Target, a bacterial DUF5615 domain-containing protein: MNIKLDENMPTALAEMLLSEGYNVSTVSEENLSGASDALLLEKATEENRLLITFDVDFGNIRTFPFGSHAGIVVFRLRDQRWAVLKEPAKRLVTSGLLERLQRGLAVVDENRVRLRFKGPKK

Starting design, a 90-residue minibinder: MEEELRELLDELLSIGFYFAVELGEPLDPDVARKSRALGRREPFSEEELRRELRRGVARVERLIARVEGAEEYRRRFEELRREIEEALAQ

A model of the two together, with the target as the first chain:
């Protein structure tokens, strides 16, 4: 499974994902720093990568409709440091939920996950 | 047939995860392992796919009974269950 990490995601998250066998690409490695939200998501989608970000604007399904991307995870935490992100990220990675988010959306906070899949039509 | 069964199991797991998360249920480690294996395109025998489809249907039936609403997912699960039954009968 292929993942793109948004700018400002902790390096330790990339290391955790790599250790779990995911293929990880970061924005800084691709020199995409400062790119618009739409361009970042377009790039991740072209690469068939699920995007992981702190930017809650990616949670807007009117702007980023289901089926238009390879999956999005938004961490909505009080603090973006690794110490706060670690446990929610570990739970997400070990649950097998990431593999269900192809073209879907998860919003993750300290206590719970909210899932939005493309509606089960057809 | 293997690819068809795999696609059915993939959708069944996604529906199951939806209901489990809605209930706040801890995710079963065995189910987590199967979800990760499917996402990585690891090989499954046809026999294993058939077994996991049967187990998955039973699991979702138990979860869905405890959730109110979510009519769109309920409708898709009922359709999916019939598709699975037809595939398993072959």

The site comprised the target's helical stretch around S95 to R100, the nearby E20, and a strand and loop running from N111 to K121. Binder helices 1 and 2 met around target G96 and R100, while helix 4 lay against target F117 and P120. All structures and binding effects described here were computed, not measured. Each mutant carried replacements in the binder and was compared with the baseline, the best design up to that point.

The first mutant, D10Q/L27G/S35K, was predicted to bind more weakly than the starting design. D10 had formed a salt bridge with target R100, L27 had rested on target S95, and S35 had hydrogen-bonded to R100 and the target's G96 backbone. The mutant could not be placed reliably. Removing an acid and adding a lysine beside an arginine may have been costly.

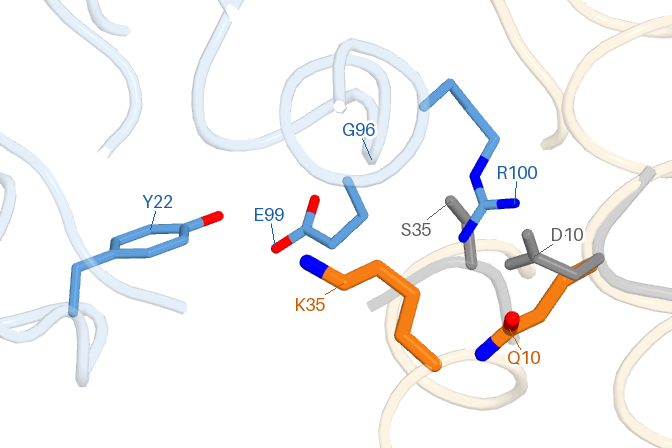
S35K and D10Q, overlaid on the baseline pose near target G96, E99 and R100, with old side chains gray, new ones orange and target residues blue. These views use one predicted model apiece and draw its polar contacts as dashes; the text counts only contacts that most of the models share.

G24N was predicted to stabilize the complex. The loop glycine had made no lasting contact, whereas asparagine lay against target R112. The binder also gained a backbone hydrogen bond between V21 and R112, and F17 reached target S95. The added side chain probably helped secure this edge of the interface, and the mutant became the baseline.

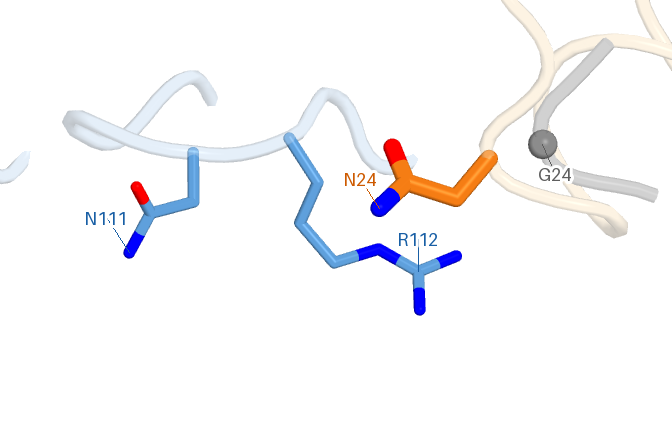
G24N beside target N111 and R112.

F17Y/S35F was strongly disfavored by the calculation. In helix 1, F17 had covered target S95, G96, L97 and R100, while S35 in helix 2 had supplied hydrogen bonds close by. No dependable binding mode emerged. An added hydroxyl on the ring, or a bulky nonpolar group in place of serine, could have disturbed this close fit.

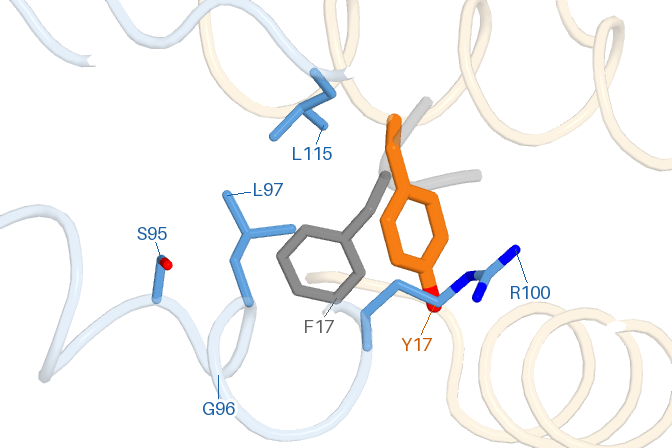
F17Y with target S95, G96, L97, R100 and L115.

F17L/E72R was much less likely to bind, by the model. Leucine offered less surface than the ring that had spanned target S95 to R100, and E72R reversed a charge in helix 4 next to target P120. The complex was too uncertain to show which change mattered.

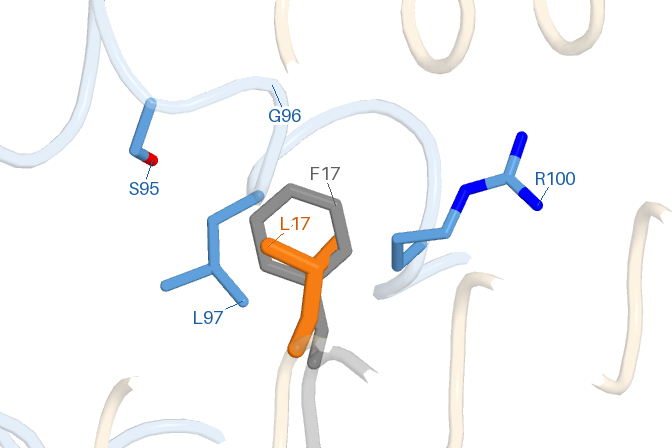
F17L with target S95, G96, L97 and R100.

With F17M/A32L, the design was expected to be a far weaker binder. Both original residues had touched target S95, and the mutant had no well-defined position. Flexible methionine may have been a poor substitute for a flat ring, or leucine may have crowded the space that alanine occupied in helix 2.

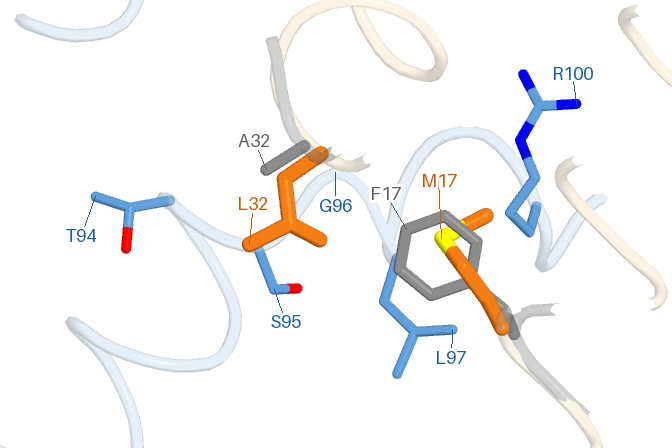
F17M and A32L, overlaid on the baseline pose near target T94 to L97 and R100.

L13S/S35Q/R36Y was predicted to destabilize the complex severely. It removed the nonpolar contact of L13 with target R100, lengthened the hydrogen-bonding side chain at 35, and took away the charge that paired R36 with target E20. Any of these might explain why no credible complex formed.

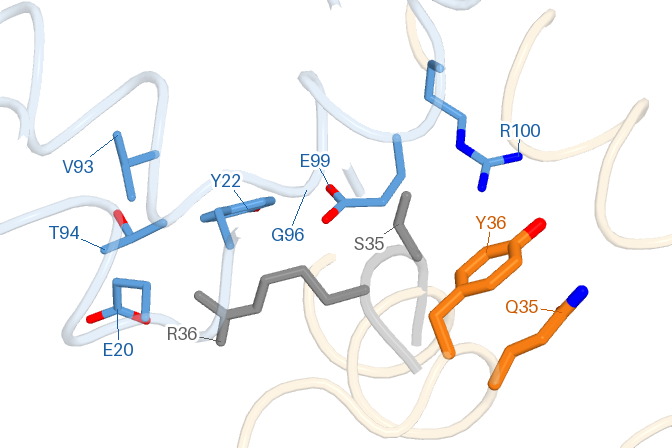
R36Y and S35Q, overlaid on the baseline pose near target E20, G96, E99 and R100.

The calculation also heavily disfavored D10Q/L13K. These helix 1 positions had held target R100 through a salt bridge and nonpolar packing, respectively. The replacements exchanged a negative charge for a positive one around that arginine, so repulsion was a plausible reason for the lack of a settled pose.

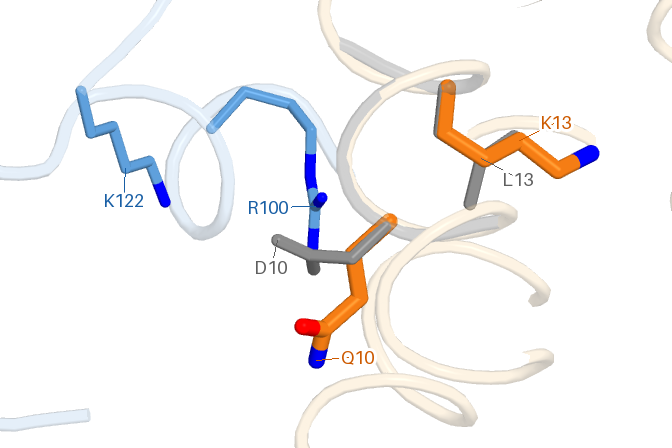
D10Q and L13K, overlaid on the baseline pose near target R100 and K122.

V21G/E86R was predicted to bind much more weakly, and its placement was uncertain. V21 had rested on V113 and L115 of the target strand, whereas E86 in helix 4 had no persistent target contact. Glycine removes side-chain packing and tends to loosen helices, making it the likelier cause, though it was not tested alone.

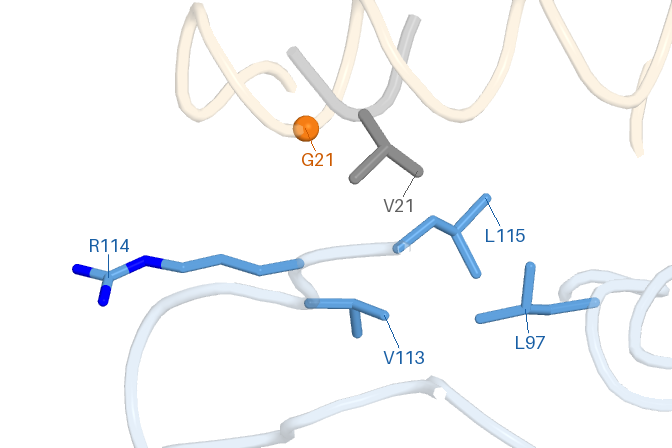
V21G with target L97, V113, R114 and L115.

By the model, S14L/R76N was far less likely to bind. S14 in helix 1 had only grazed target R100, while R76 in helix 4 had lain along target P120 and K121. No reliable new contacts could be assigned. Leucine may have been too large near R100, or asparagine too short to reach the loop.

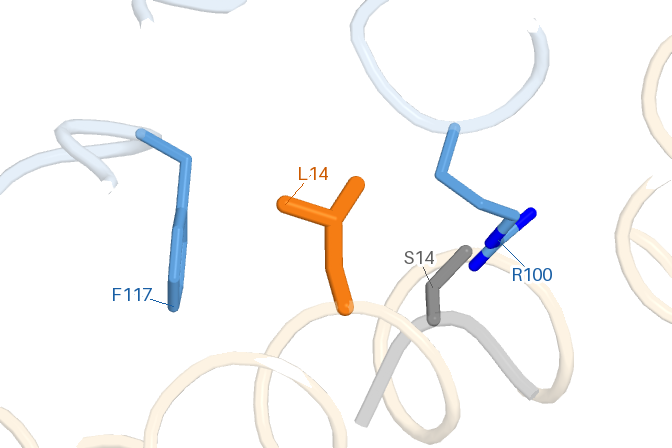
S14L near target R100 and F117.

D10G/A32R was expected to be a much weaker binder. Glycine eliminated the acid that paired with target R100, and arginine put a long, charged chain where alanine had sat against target S95. Lost attraction, a looser helix or crowding could each account for the poorly defined complex.

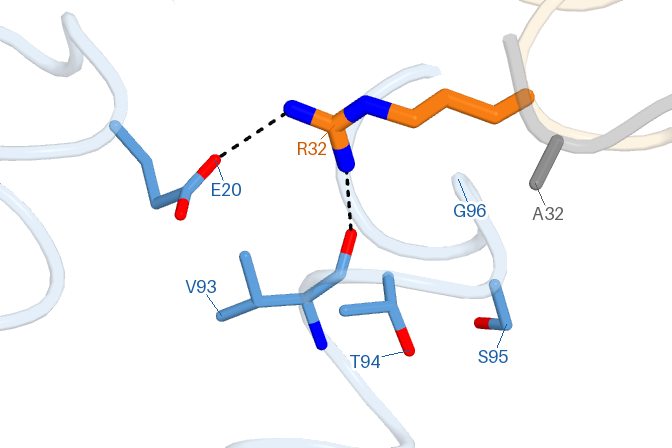
A32R with target E20 and V93 to G96.

For L27K/E72A, the prediction was a marked destabilization of the complex, with no trustworthy pose. Loop residue L27 had contacted target S95, and E72 had contacted target P120. Lysine introduced a charge at a nonpolar position and alanine shortened the reach of helix 4, but their effects could not be separated.

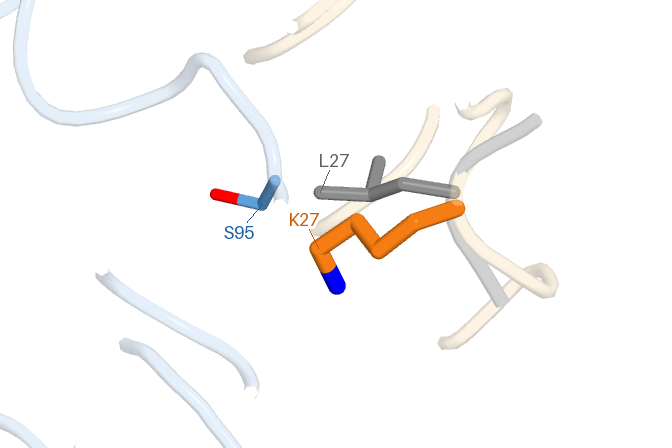
L27K, overlaid on the baseline pose beside target S95.

S14D alone was predicted to bind far more weakly. Serine had made only marginal contact with target R100, and an acid might have seemed a good partner for that arginine, yet no convincing complex was obtained. The contacts did not explain this result. One possibility was repulsion from the binder's own D10, one helical turn away.

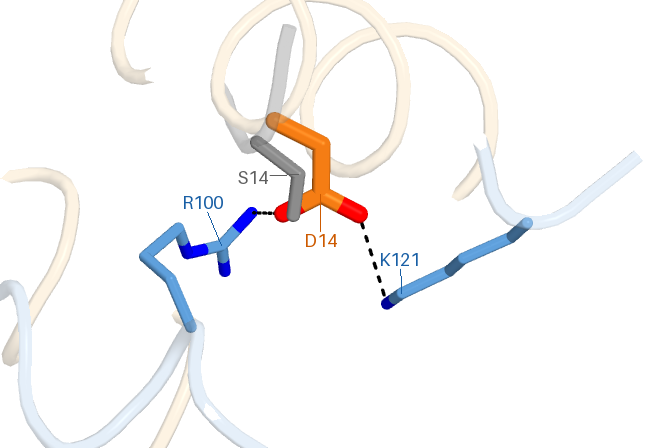
S14D near target R100 and K121.

L13V/R76W was favored by the calculation and became the baseline. Valine kept the contact with target R100. Tryptophan lay on target F117 and P120, where arginine had touched P120 and K121. Elsewhere, binder E22 gained a backbone hydrogen bond with target R112, and binder Y73 lost contact with P120. An aromatic ring plausibly suited the phenylalanine and proline surface, although neither replacement was isolated.

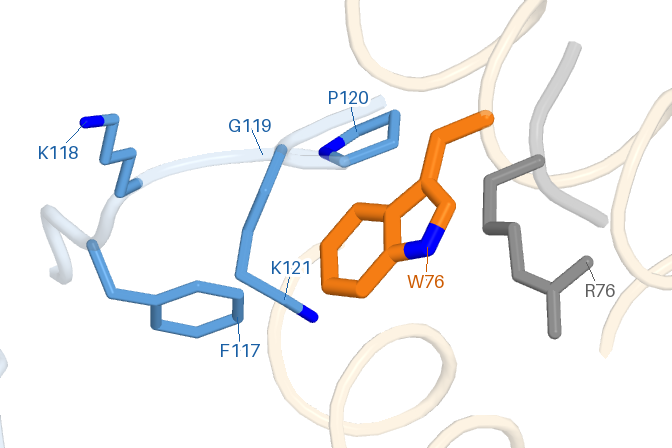
R76W beside the target loop from F117 to K121.

R36T was predicted to destabilize the complex greatly. The arginine had formed a salt bridge and a backbone hydrogen bond with target E20 while lying across target G96 and E99. The mutant could not be positioned with confidence. Short, neutral threonine presumably lacked both the reach and the charge to engage this acidic patch.

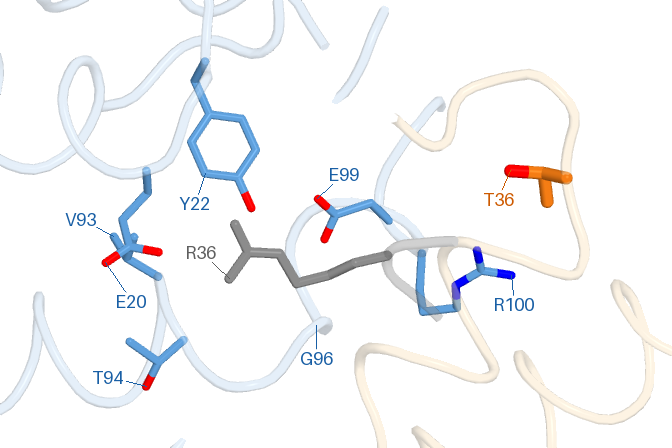
R36T, overlaid on the baseline pose near target E20, Y22, G96 and E99.

F17I/A32M was strongly disfavored by the calculation, which left its binding mode unresolved. Branched isoleucine replaced the ring over target S95, G96, L97 and R100, and methionine added bulk beside S95. As with F17M/A32L, either a lost aromatic surface or crowding at 32 could have been responsible.

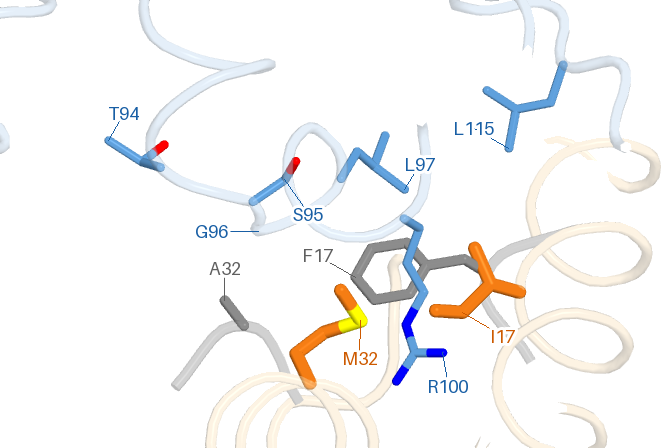
F17I and A32M with target T94 to L97, R100 and L115.

L27I/R36K was predicted to bind more tightly. Leucine had by then touched target T94 and S95, and isoleucine kept only S95. Lysine preserved the salt bridge with target E20 and the packing on G96 and E99, hydrogen-bonded to the target backbone at V93 instead of E20, and added contact with T94. Retaining a long, positive side chain probably mattered, though the gain belonged to the pair. Both replacements were carried forward.

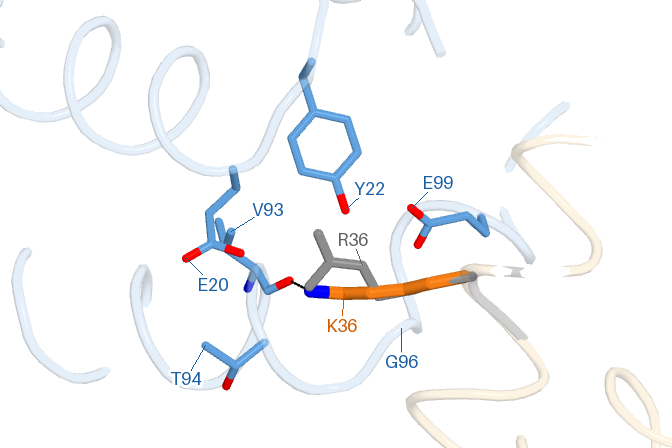
R36K among target E20, Y22, V93, T94, G96 and E99.

V21I left predicted binding essentially unchanged. Isoleucine kept valine's contacts with target V113 and L115 and its backbone hydrogen bond with target R112, and additionally reached target L97. The extra nonpolar contact brought no evident benefit, so the baseline retained valine.

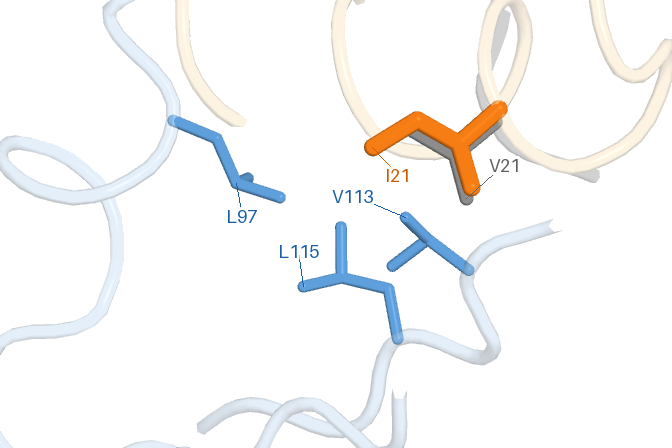
V21I with target L97, V113 and L115.

S14P/R40S was expected to be a substantially weaker binder. In this baseline S14 hydrogen-bonded to target R100, whereas proline only packed against R100 and F117. In helix 2, serine lost the hydrogen bond from R40 to the target's E20 backbone. Binder D10 lost its backbone hydrogen bond with R100, and binder K36 shifted from E20 to target Y22 and E99. Proline may have distorted helix 1 while the shorter residue at 40 loosened the hold on E20.

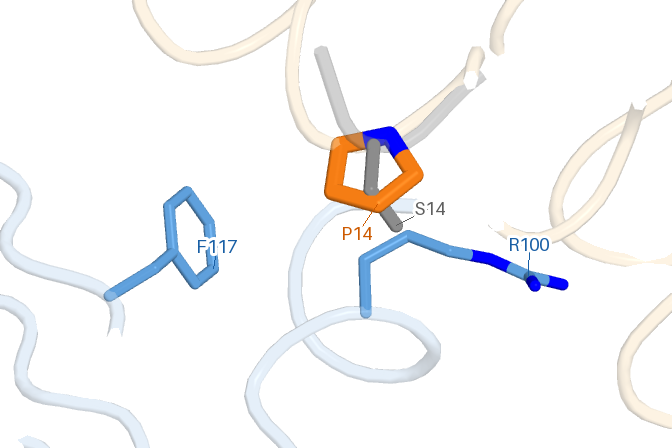
S14P near target R100 and F117.

V13L/V21A/L38I was more likely to bind, by the model, and was adopted. The restored leucine at 13 still lay on target R100. Alanine at 21 gave up target V113 but kept L115 and the backbone hydrogen bond with R112, and position 38 in helix 2 still only brushed R100. Binder R40 gained a salt bridge with target E99, while S14 lost its hydrogen bond with R100. The new charge pair may have helped, but no single replacement could be credited.

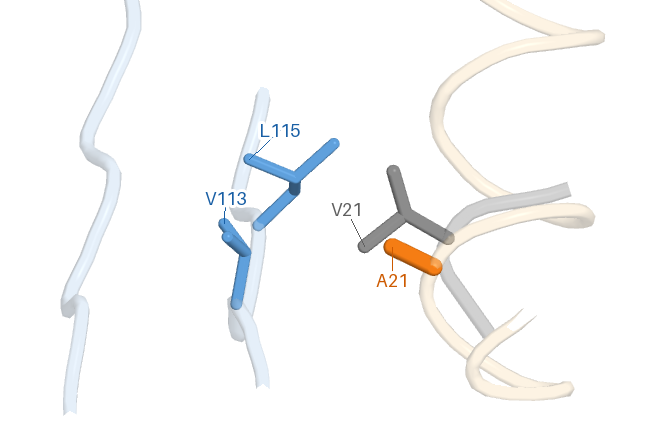
V21A beside target V113 and L115.

This mutant was the best design overall: MEEELRELLDELLSIGFYFAAELNEPIDPDVARKSKAIGRREPFSEEELRRELRRGVARVERLIARVEGAEEYRRWFEELRREIEEALAQ

It differed from the start by V21A, G24N, L27I, R36K, L38I and R76W. It was predicted to bind far more tightly than the starting design, with a confidently modelled interface.

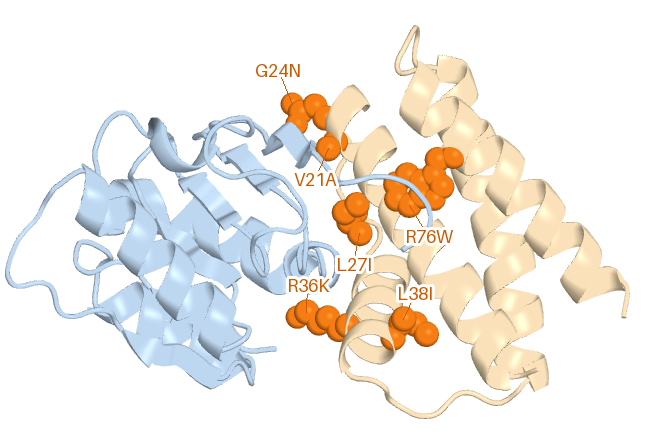
The final complex, with the target pale blue, the binder pale orange and side chains differing from the start as orange spheres.

Taken together, the predictions favored a close fit around target S95 to R100: phenylalanine at binder position 17, a small alanine at 32, and leucine or isoleucine at 27. Target R100 was best served by an acid at 10, an aliphatic residue at 13, and serines at 14 and 35. The acidic patch of target E20 and E99 called for long, positive side chains, with lysine or arginine at 36 and arginine at 40. At the edges, the calculation favored asparagine at 24 against target R112, alanine or a branched aliphatic residue at 21 against target L115, and aromatics at 18, 73 and 76 around target F117 and P120.

The clearest replacements to avoid, each disfavored on its own, were aspartate at 14 and threonine at 36. The predictions also argued against replacing F17 or D10, enlarging 32 or 35, adding positive charge near target R100, and placing glycine or proline in helix 1, although these inferences rested on mutants with several replacements.